The target was a cation-transporting ATPase from Lachnospiraceae, possibly a single domain of it.

Target sequence: MYEYQVGIEGMMCGMCETHIADTIRKAVPDAKKVKASRRKNLATFRTEQKMDEAALRQSIANIGYTMTNVVEKQV

Starting antibody Fv, numbered sequentially along each chain: VH: QVQLQQSGAELVKPGASVKISCKASGVTFRTARLNWVKQRPGKGLEWIGQITLDNGYTNYNGKFKGKATLTADKSSSTAYMQLSSLSSEDSAVYFCARMVILSGSRLRIYWGQGTSVTVSS VL: DIQMTQTTSSLSASLGDRVTISCRASQDVDDDVNWYQQKPDGTVKLLIYYADNLASGVPSRFSGSGSGTDYSLTISNLEQEDIATYFCQQFYYFSFTFGGGTKLEIK

Structure prediction before any mutation:
Amino acid sequence: MYEYQVGIEGMMCGMCETHIADTIRKAVPDAKKVKASRRKNLATFRTEQKMDEAALRQSIANIGYTMTNVVEKQV
Amino acid sequence: QVQLQQSGAELVKPGASVKISCKASGVTFRTARLNWVKQRPGKGLEWIGQITLDNGYTNYNGKFKGKATLTADKSSSTAYMQLSSLSSEDSAVYFCARMVILSGSRLRIYWGQGTSVTVSS
Amino acid sequence: DIQMTQTTSSLSASLGDRVTISCRASQDVDDDVNWYQQKPDGTVKLLIYYADNLASGVPSRFSGSGSGTDYSLTISNLEQEDIATYFCQQFYYFSFTFGGGTKLEIK
């Protein structure tokens, strides 16, 4: 089980958090406990397998946000 | 400092198209979300849509789909708006504006000077 | 679609007065409300962001308040330079909606 903390820039609005969370669920199909916070500029989720970081970065960029640093922990 | 410089006033005939520009200067930006806003004489502000310069992602007010087309040239930091099938209803001042979130959840908004479009027969 | 309503389209006040301009959202916008000043020359400037935060370089006689659906802009100690039209704006839904504006005149 992996835990991810992903930096996200551009979440200005309340619905931006939902937009990011939905995009993560689509781009990372095994993602669970998906949360996005505009106040923290951060999204968090858990997976069974290592995620494809490049694929997620592209999916986030495709909807107008910027993915920054990624922290991965095995739990 | 950031400055948004818009192209000059346009006088156009009904049925034509016009393309106006908004160039960001003074700061190199890799990702920027530029908004376009319409203001008819004596009227309020009406949001047209936005474009992300880095990747061309657009989001439109449904009222302006088919009327406005937003494009960008990342290498010149310039956004464009094309208005098609012009009518007297399209006579307005058009603004570009950039919304930026700074550290600590502070918000800055930079406005261009406006571009007047006059549609006359 | 979110609508932003400023029921007062024009307001006349005296120098030194305290004025309040109201704005109502058709549904909860979670403080995602900005206030703008448009001077007679057409120049637009941010005054207040996220309902109650004073923008950089804006005099402290400007303030914002409200939550949910009801928001207001207050100008204390009114000055001649405050002659302008004032707009509220929501950005909760990744789209923007502006209020109809309130034109402030000094009598």

All structures and binding effects described here came from prediction, not measurement.

## Variant 1

The edits were VH Thr31Asn and Ile101Leu with VL Val33Leu and Phe94Asp. On the target, VH Thr31 had grazed Thr66, VH Ile101 had packed against Met12, and VL Phe94 against Cys13 and Cys16; VL Val33 had no steady contact. Together they left predicted binding about as it was. VH Asn31 hydrogen-bonded to target Glu9 and Thr66, and VL Asp94 to Tyr65, but losses elsewhere, including VL Asp30's salt bridge to Arg38, may have offset this.

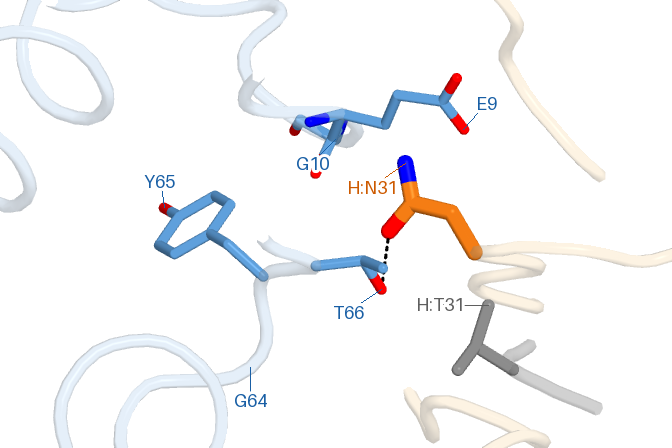
VH Thr31Asn near target Glu9 and Thr66, with the old side chain gray, the new orange and target residues blue. These views use one predicted model apiece and draw its polar contacts as dashes; the text counts only contacts that most of the models share.

## Variant 2

VH Ile101Leu and VL Phe94Glu replaced residues lying against the target's Met12 and its two cysteines, respectively. The modelled grip neither tightened nor loosened appreciably. VH Leu101 still covered Met12, while VL Glu94 only brushed His19, suggesting that the aromatic ring was dispensable.

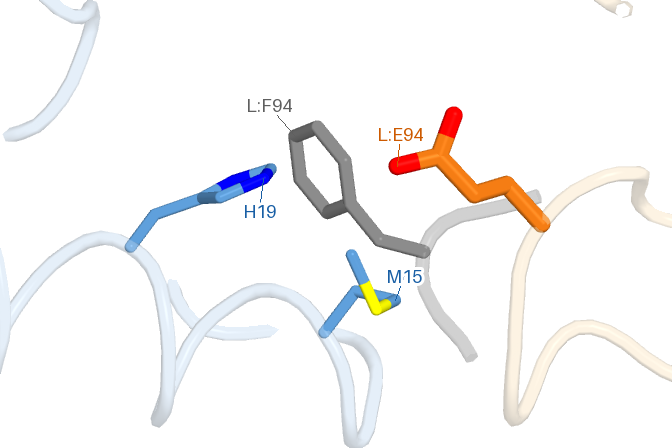
VL Phe94Glu near target Met15 and His19.

## Variant 3

VH Thr31Ser and Ile101Leu altered the slight contact with target Thr66 and the packing against Met12. After these edits, the binder was predicted to bind tighter, and it became the working design. VH Ser31 hydrogen-bonded to Thr66, VH Arg30 gained a salt bridge to Glu9, and VH Leu107 joined VH Leu101 against Met12. The smaller serine may have let CDR-H1 settle against the target's strands, although neither edit was tested alone.

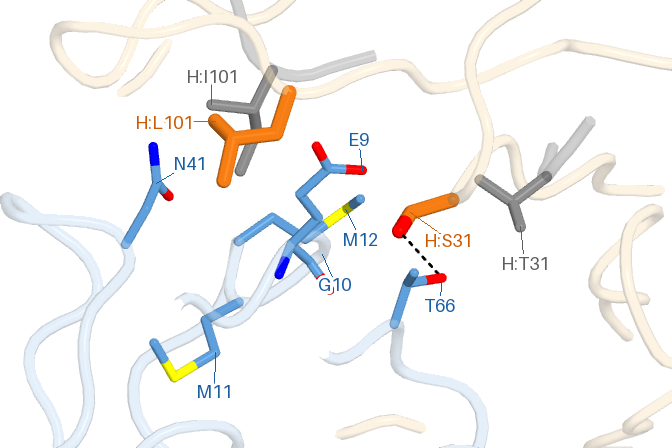
VH Thr31Ser and Ile101Leu near target Glu9, Met12 and Thr66.

## Variant 4

VH Ser31Lys, Thr52Tyr and Leu101Val changed residues touching target Thr66, Gly64 (faintly) and Met12. VL Asp32Ile removed a carboxylate bound to Arg38 and the Gly14 backbone. The edits left computed binding roughly unchanged. VH Lys31 took over the Glu9 salt bridge and VH Tyr52 packed against Gly64 and Tyr65, perhaps compensating for VL Ile32, which could form neither polar bond.

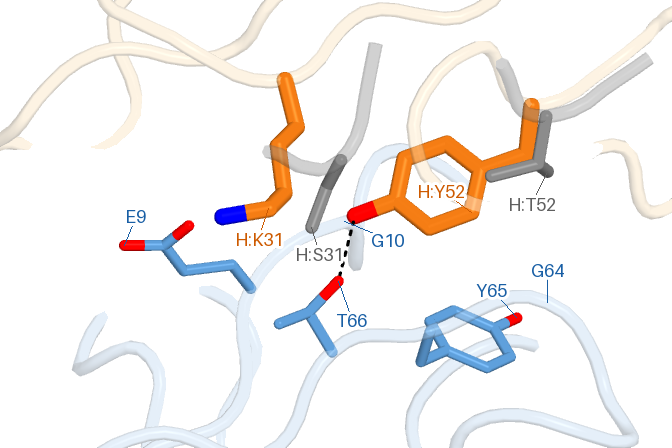
VH Ser31Lys and Thr52Tyr near target Glu9, Gly64, Tyr65 and Thr66.

## Variant 5

VH Tyr57Arg and Leu107Ile altered residues lying against target Asn62–Gly64 and Met12. VL Tyr92Asn and Tyr93Phe altered two rings against Met15, the first also covering Gly14. The predicted grip loosened greatly, and no reliable complex emerged. Exchanging two packing tyrosines for polar residues was a plausible cause.

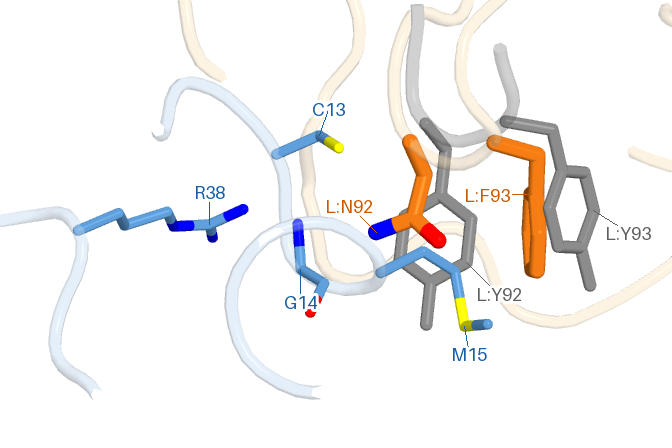
VL Tyr92Asn and Tyr93Phe near target Gly14 and Met15.

## Variant 6

VH Arg33Pro replaced a residue that hydrogen-bonded to the target's Gly64 backbone and touched Tyr65; VL Phe91Tyr added a hydroxyl to the ring against Met12 and Cys13. Afterward, the binder was expected to bind far more loosely. Its placement was uncertain, but proline cannot donate that hydrogen bond, and the hydroxyl may have suited its nonpolar surroundings poorly.

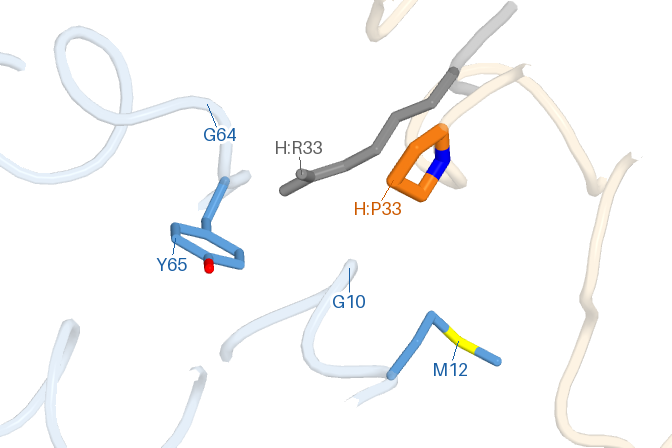
VH Arg33Pro near target Gly64 and Tyr65.

## Variant 7

VH Thr52Val changed a residue grazing target Gly64, and VH Ser105Phe a CDR-H3 residue without steady contact. The pair strengthened predicted binding greatly and entered the working design. VH Val52 still only grazed Gly64, whereas VH Phe105 packed against Arg38 and Arg39. Aromatic rings lie well against arginine side chains, making this the likelier source of the gain, which came despite VH Arg30 losing its contacts.

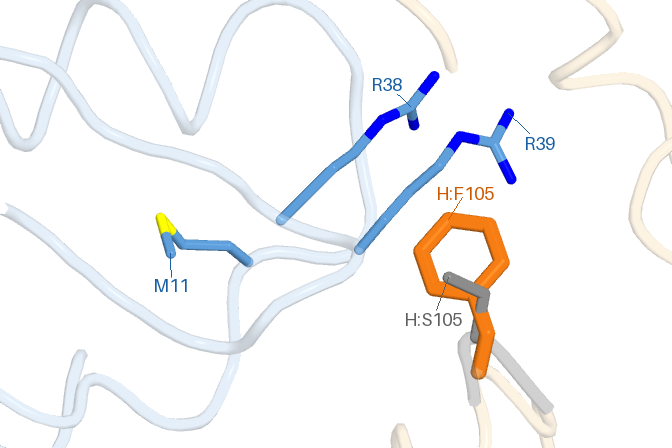
VH Ser105Phe near target Arg38 and Arg39.

## Variant 8

VH Arg33Tyr and VL Asp30Ser replaced an arginine against target Gly64 and an aspartate paired with Arg38. The computed grip loosened sharply. VH Tyr33 reached Met12, but VL Ser30 scarcely met Arg38, and VH Leu107 and VL Tyr92 lost methionine contacts. The new packing apparently could not repay these losses.

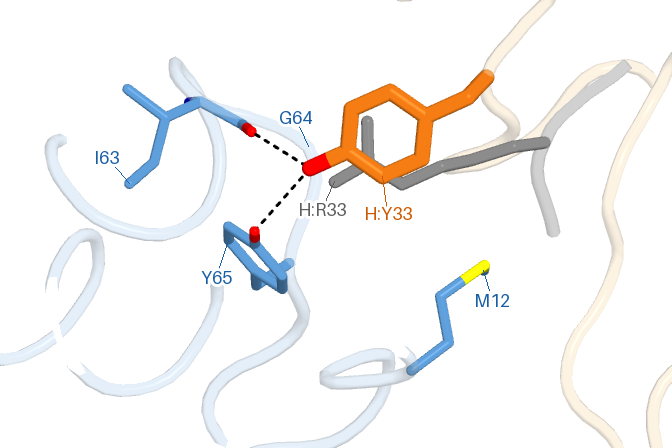
VH Arg33Tyr near target Met12 and Gly64.

## Variant 9

VH Leu53Pro, VH Ser103Pro and VL Phe96Tyr changed residues without steady contacts, while VL Phe94Ser removed a ring against target Cys13, Cys16 and His19. After these edits, the binder was predicted to bind tighter, and all four joined the working design. No new residue touched the target steadily, although VH Arg30 regained Glu9 and Thr66 and VH Arg33 reached Met12. The prolines may have stiffened their loops, but the contacts did not establish a cause.

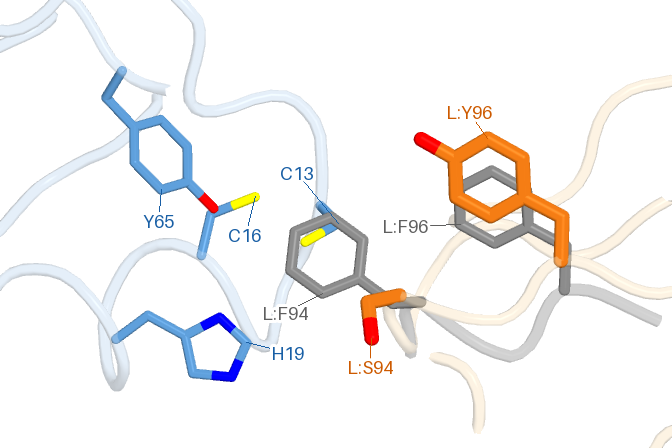
VL Phe94Ser and Phe96Tyr near target Cys13, Cys16 and His19.

## Variant 10

VL Val29Ile changed a noncontacting residue, and VL Phe91Thr the ring against target Met12 and Cys13. The edits weakened modelled binding severely. VL Thr91 made a backbone hydrogen bond with Gly14, but the ring's packing and VL Asp30's salt bridge disappeared. Threonine was probably too small to fill the space.

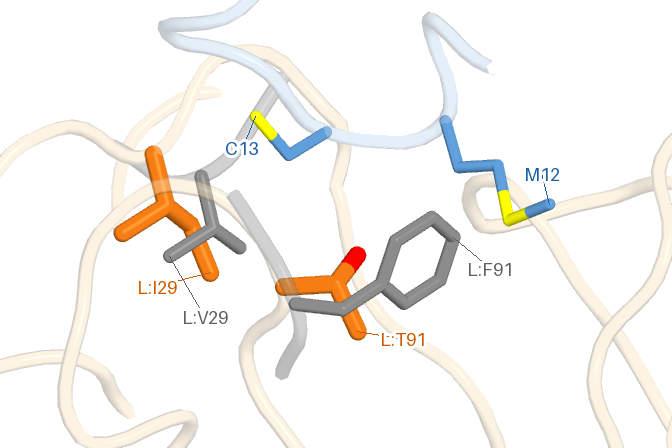
VL Phe91Thr and Val29Ile near target Met12 and Cys13.

## Variant 11

VL Phe91Thr was paired with VL Tyr93Ser, replacing rings against target Met12, Cys13 and Met15. The predicted grip loosened. Both small side chains only skimmed the target, and VL Asp30 again lost Arg38. Hydrogen bonds gained elsewhere seemed a poor substitute for aromatic packing.

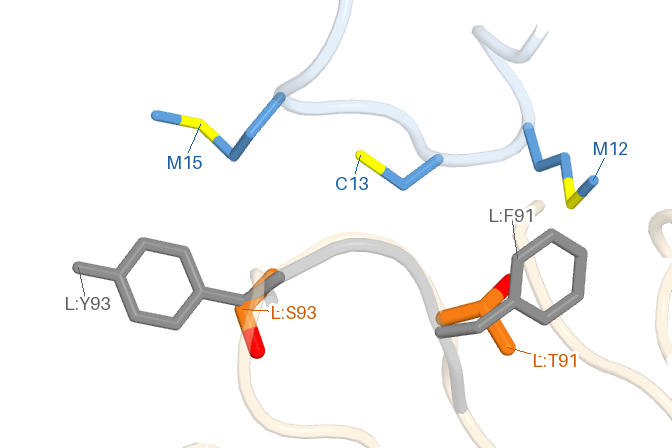
VL Phe91Thr and Tyr93Ser near target Met12, Cys13 and Met15.

## Variant 12

VH Arg30Thr and VL Asp30Gln changed the partners of target Glu9 and Arg38. VH Asn55Phe and Tyr57Leu changed residues at the Ala61 backbone and at Ile63 and Gly64. The binder was then expected to bind much more loosely. VH Phe55 found new packing and VH Leu57 kept Ile63, but losing two salt bridges and the Ala61 hydrogen bond probably outweighed this.

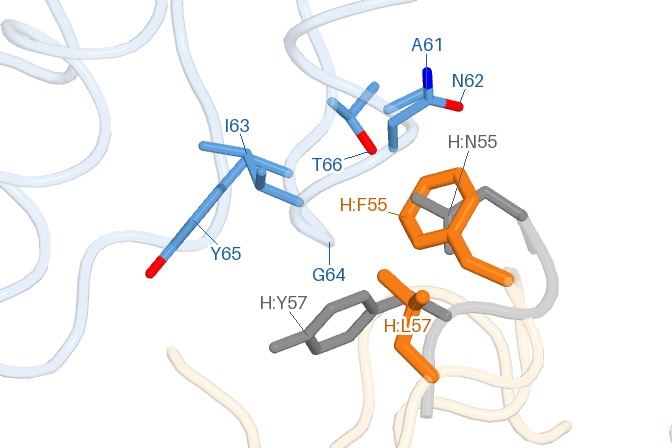
VH Asn55Phe and Tyr57Leu near target Ala61, Ile63 and Gly64.

## Variant 13

VH Phe105Glu replaced the ring against target Arg38 and Arg39, and VL Tyr50Asp a hydrogen-bond partner of the Met12 backbone. The pair weakened predicted binding greatly, leaving no dependable pose. Negative charge near the arginines apparently could not replace the two aromatic side chains.

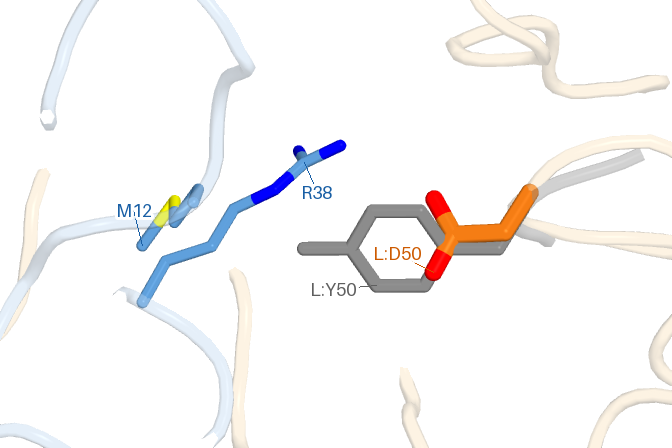
VL Tyr50Asp near target Met12 and Arg38.

## Variant 14

VH Ile109Val, at a noncontacting position, accompanied VL Phe91Thr, at the contact with target Met12 and Cys13. The modelled grip loosened drastically. VL Thr91 merely brushed Cys13 and Gly14, VH Leu107 left Met12, and VL Asp30 lost Arg38, suggesting that the ring also supported neighboring contacts.

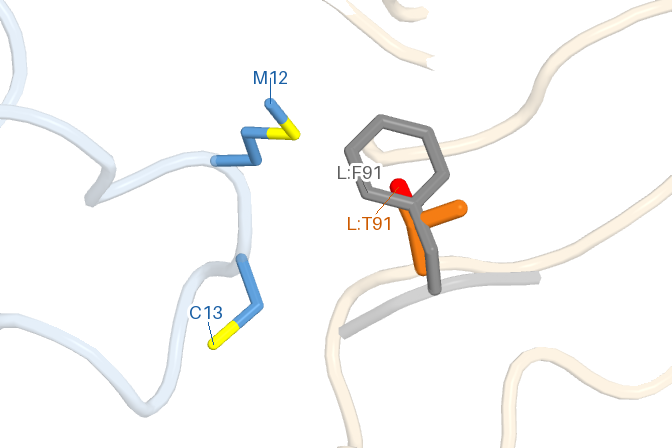
VL Phe91Thr near target Met12 and Cys13.

## Variant 15

VH Asn55Asp, Leu101Phe and Phe105Tyr altered contacts with the target's Ala61 backbone, Met12 and the two arginines. VL Asp32Ser altered those with Cys13, Gly14 and Arg38. After these edits, the binder was predicted to bind far more loosely, with no trustworthy pose. Crowding at Met12 or lost polar bonds could have been responsible.

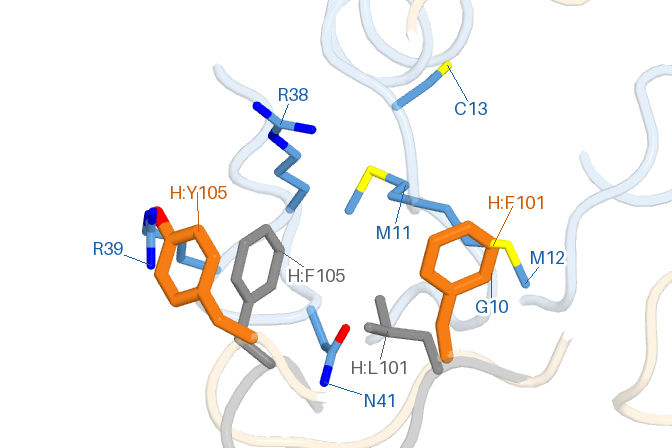
VH Phe105Tyr and Leu101Phe near target Met12, Arg38 and Arg39.

## Variant 16

VL Phe91Thr, again replacing the ring against target Met12 and Cys13, came with VL Ser95Pro at a noncontacting position. The edits weakened computed binding. VL Thr91 formed a backbone hydrogen bond with Gly14, but VH Arg30 and VL Asp30 lost their salt bridges. Although never tested alone, this threonine accompanied a predicted decline with every partner edit, implicating the missing ring.

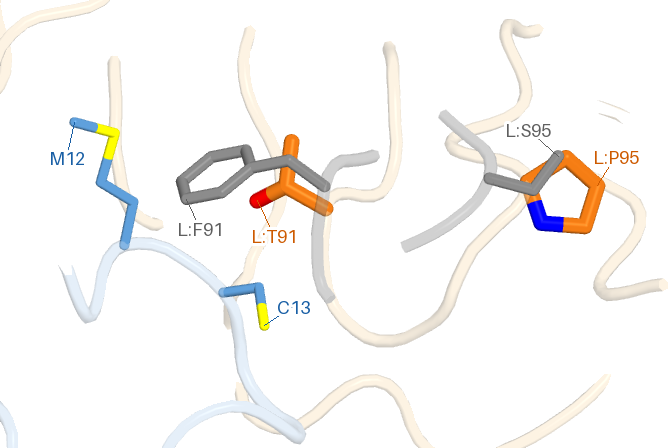
VL Phe91Thr and Ser95Pro near target Met12 and Cys13.

## Variant 17

VH Arg30Lys, Tyr57Lys, Met99Trp and Phe105Tyr changed the residues against target Glu9 and Thr66, Ile63 and Gly64, Met12, and the two arginines, respectively. The predicted grip loosened greatly. VH Tyr105 kept its packing and hydrogen-bonded to Arg38, but both lysines made little or no contact. VH Trp99 touched Met12 while VH Leu107 lost it, possibly through crowding.

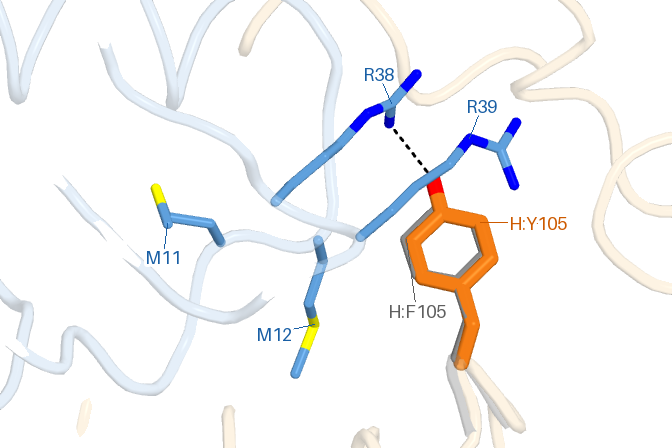
VH Phe105Tyr near target Arg38 and Arg39.

## What the predictions favored

Variant 9 was the best design, predicted to bind far more tightly than the start. It carried VH Thr31Ser, Thr52Val, Leu53Pro, Ile101Leu, Ser103Pro and Ser105Phe, with VL Phe94Ser and Phe96Tyr.

Final sequence: VH: QVQLQQSGAELVKPGASVKISCKASGVTFRSARLNWVKQRPGKGLEWIGQIVPDNGYTNYNGKFKGKATLTADKSSSTAYMQLSSLSSEDSAVYFCARMVLLPGFRLRIYWGQGTSVTVSS VL: DIQMTQTTSSLSASLGDRVTISCRASQDVDDDVNWYQQKPDGTVKLLIYYADNLASGVPSRFSGSGSGTDYSLTISNLEQEDIATYFCQQFYYSSYTFGGGTKLEIK

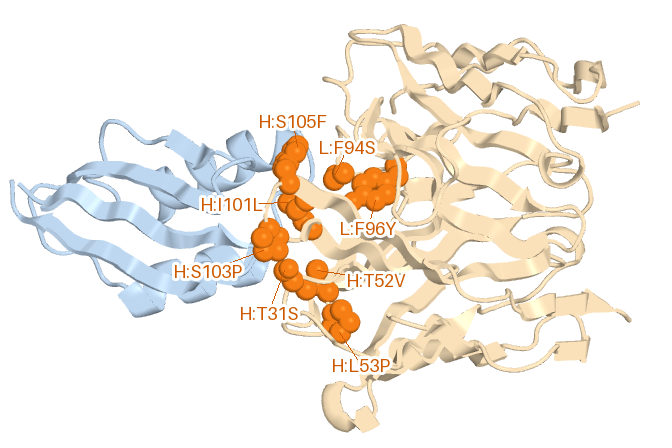
The final complex, with the target pale blue, the binder pale orange and side chains differing from the start as orange spheres.

The predictions favored nonpolar packing around the target's Met12–Met15 segment: medium-sized side chains at VH 99, 101 and 107, phenylalanine at VL 91, and tyrosines at VL 92 and 93. VL 94 needed no ring. Target Arg38 and Arg39 suited an aromatic face at VH 105, with VL Asp30 and Asp32 supplying negative charge beside Arg38.

Elsewhere, the favored design paired VH Arg30 with target Glu9, kept VH 31 small, and laid VH Tyr57 against Ile63 and Gly64. VH Arg33, VH Asn55 and VL Tyr50 hydrogen-bonded to the target's backbone.

Although edits always came in groups, the predictions argued against shrinking VL Phe91, replacing VH Arg33 or Tyr57, neutralizing VL Asp30, adding bulk at VH 99 or 101, and trading aromatic packing near the target's arginines for charge alone.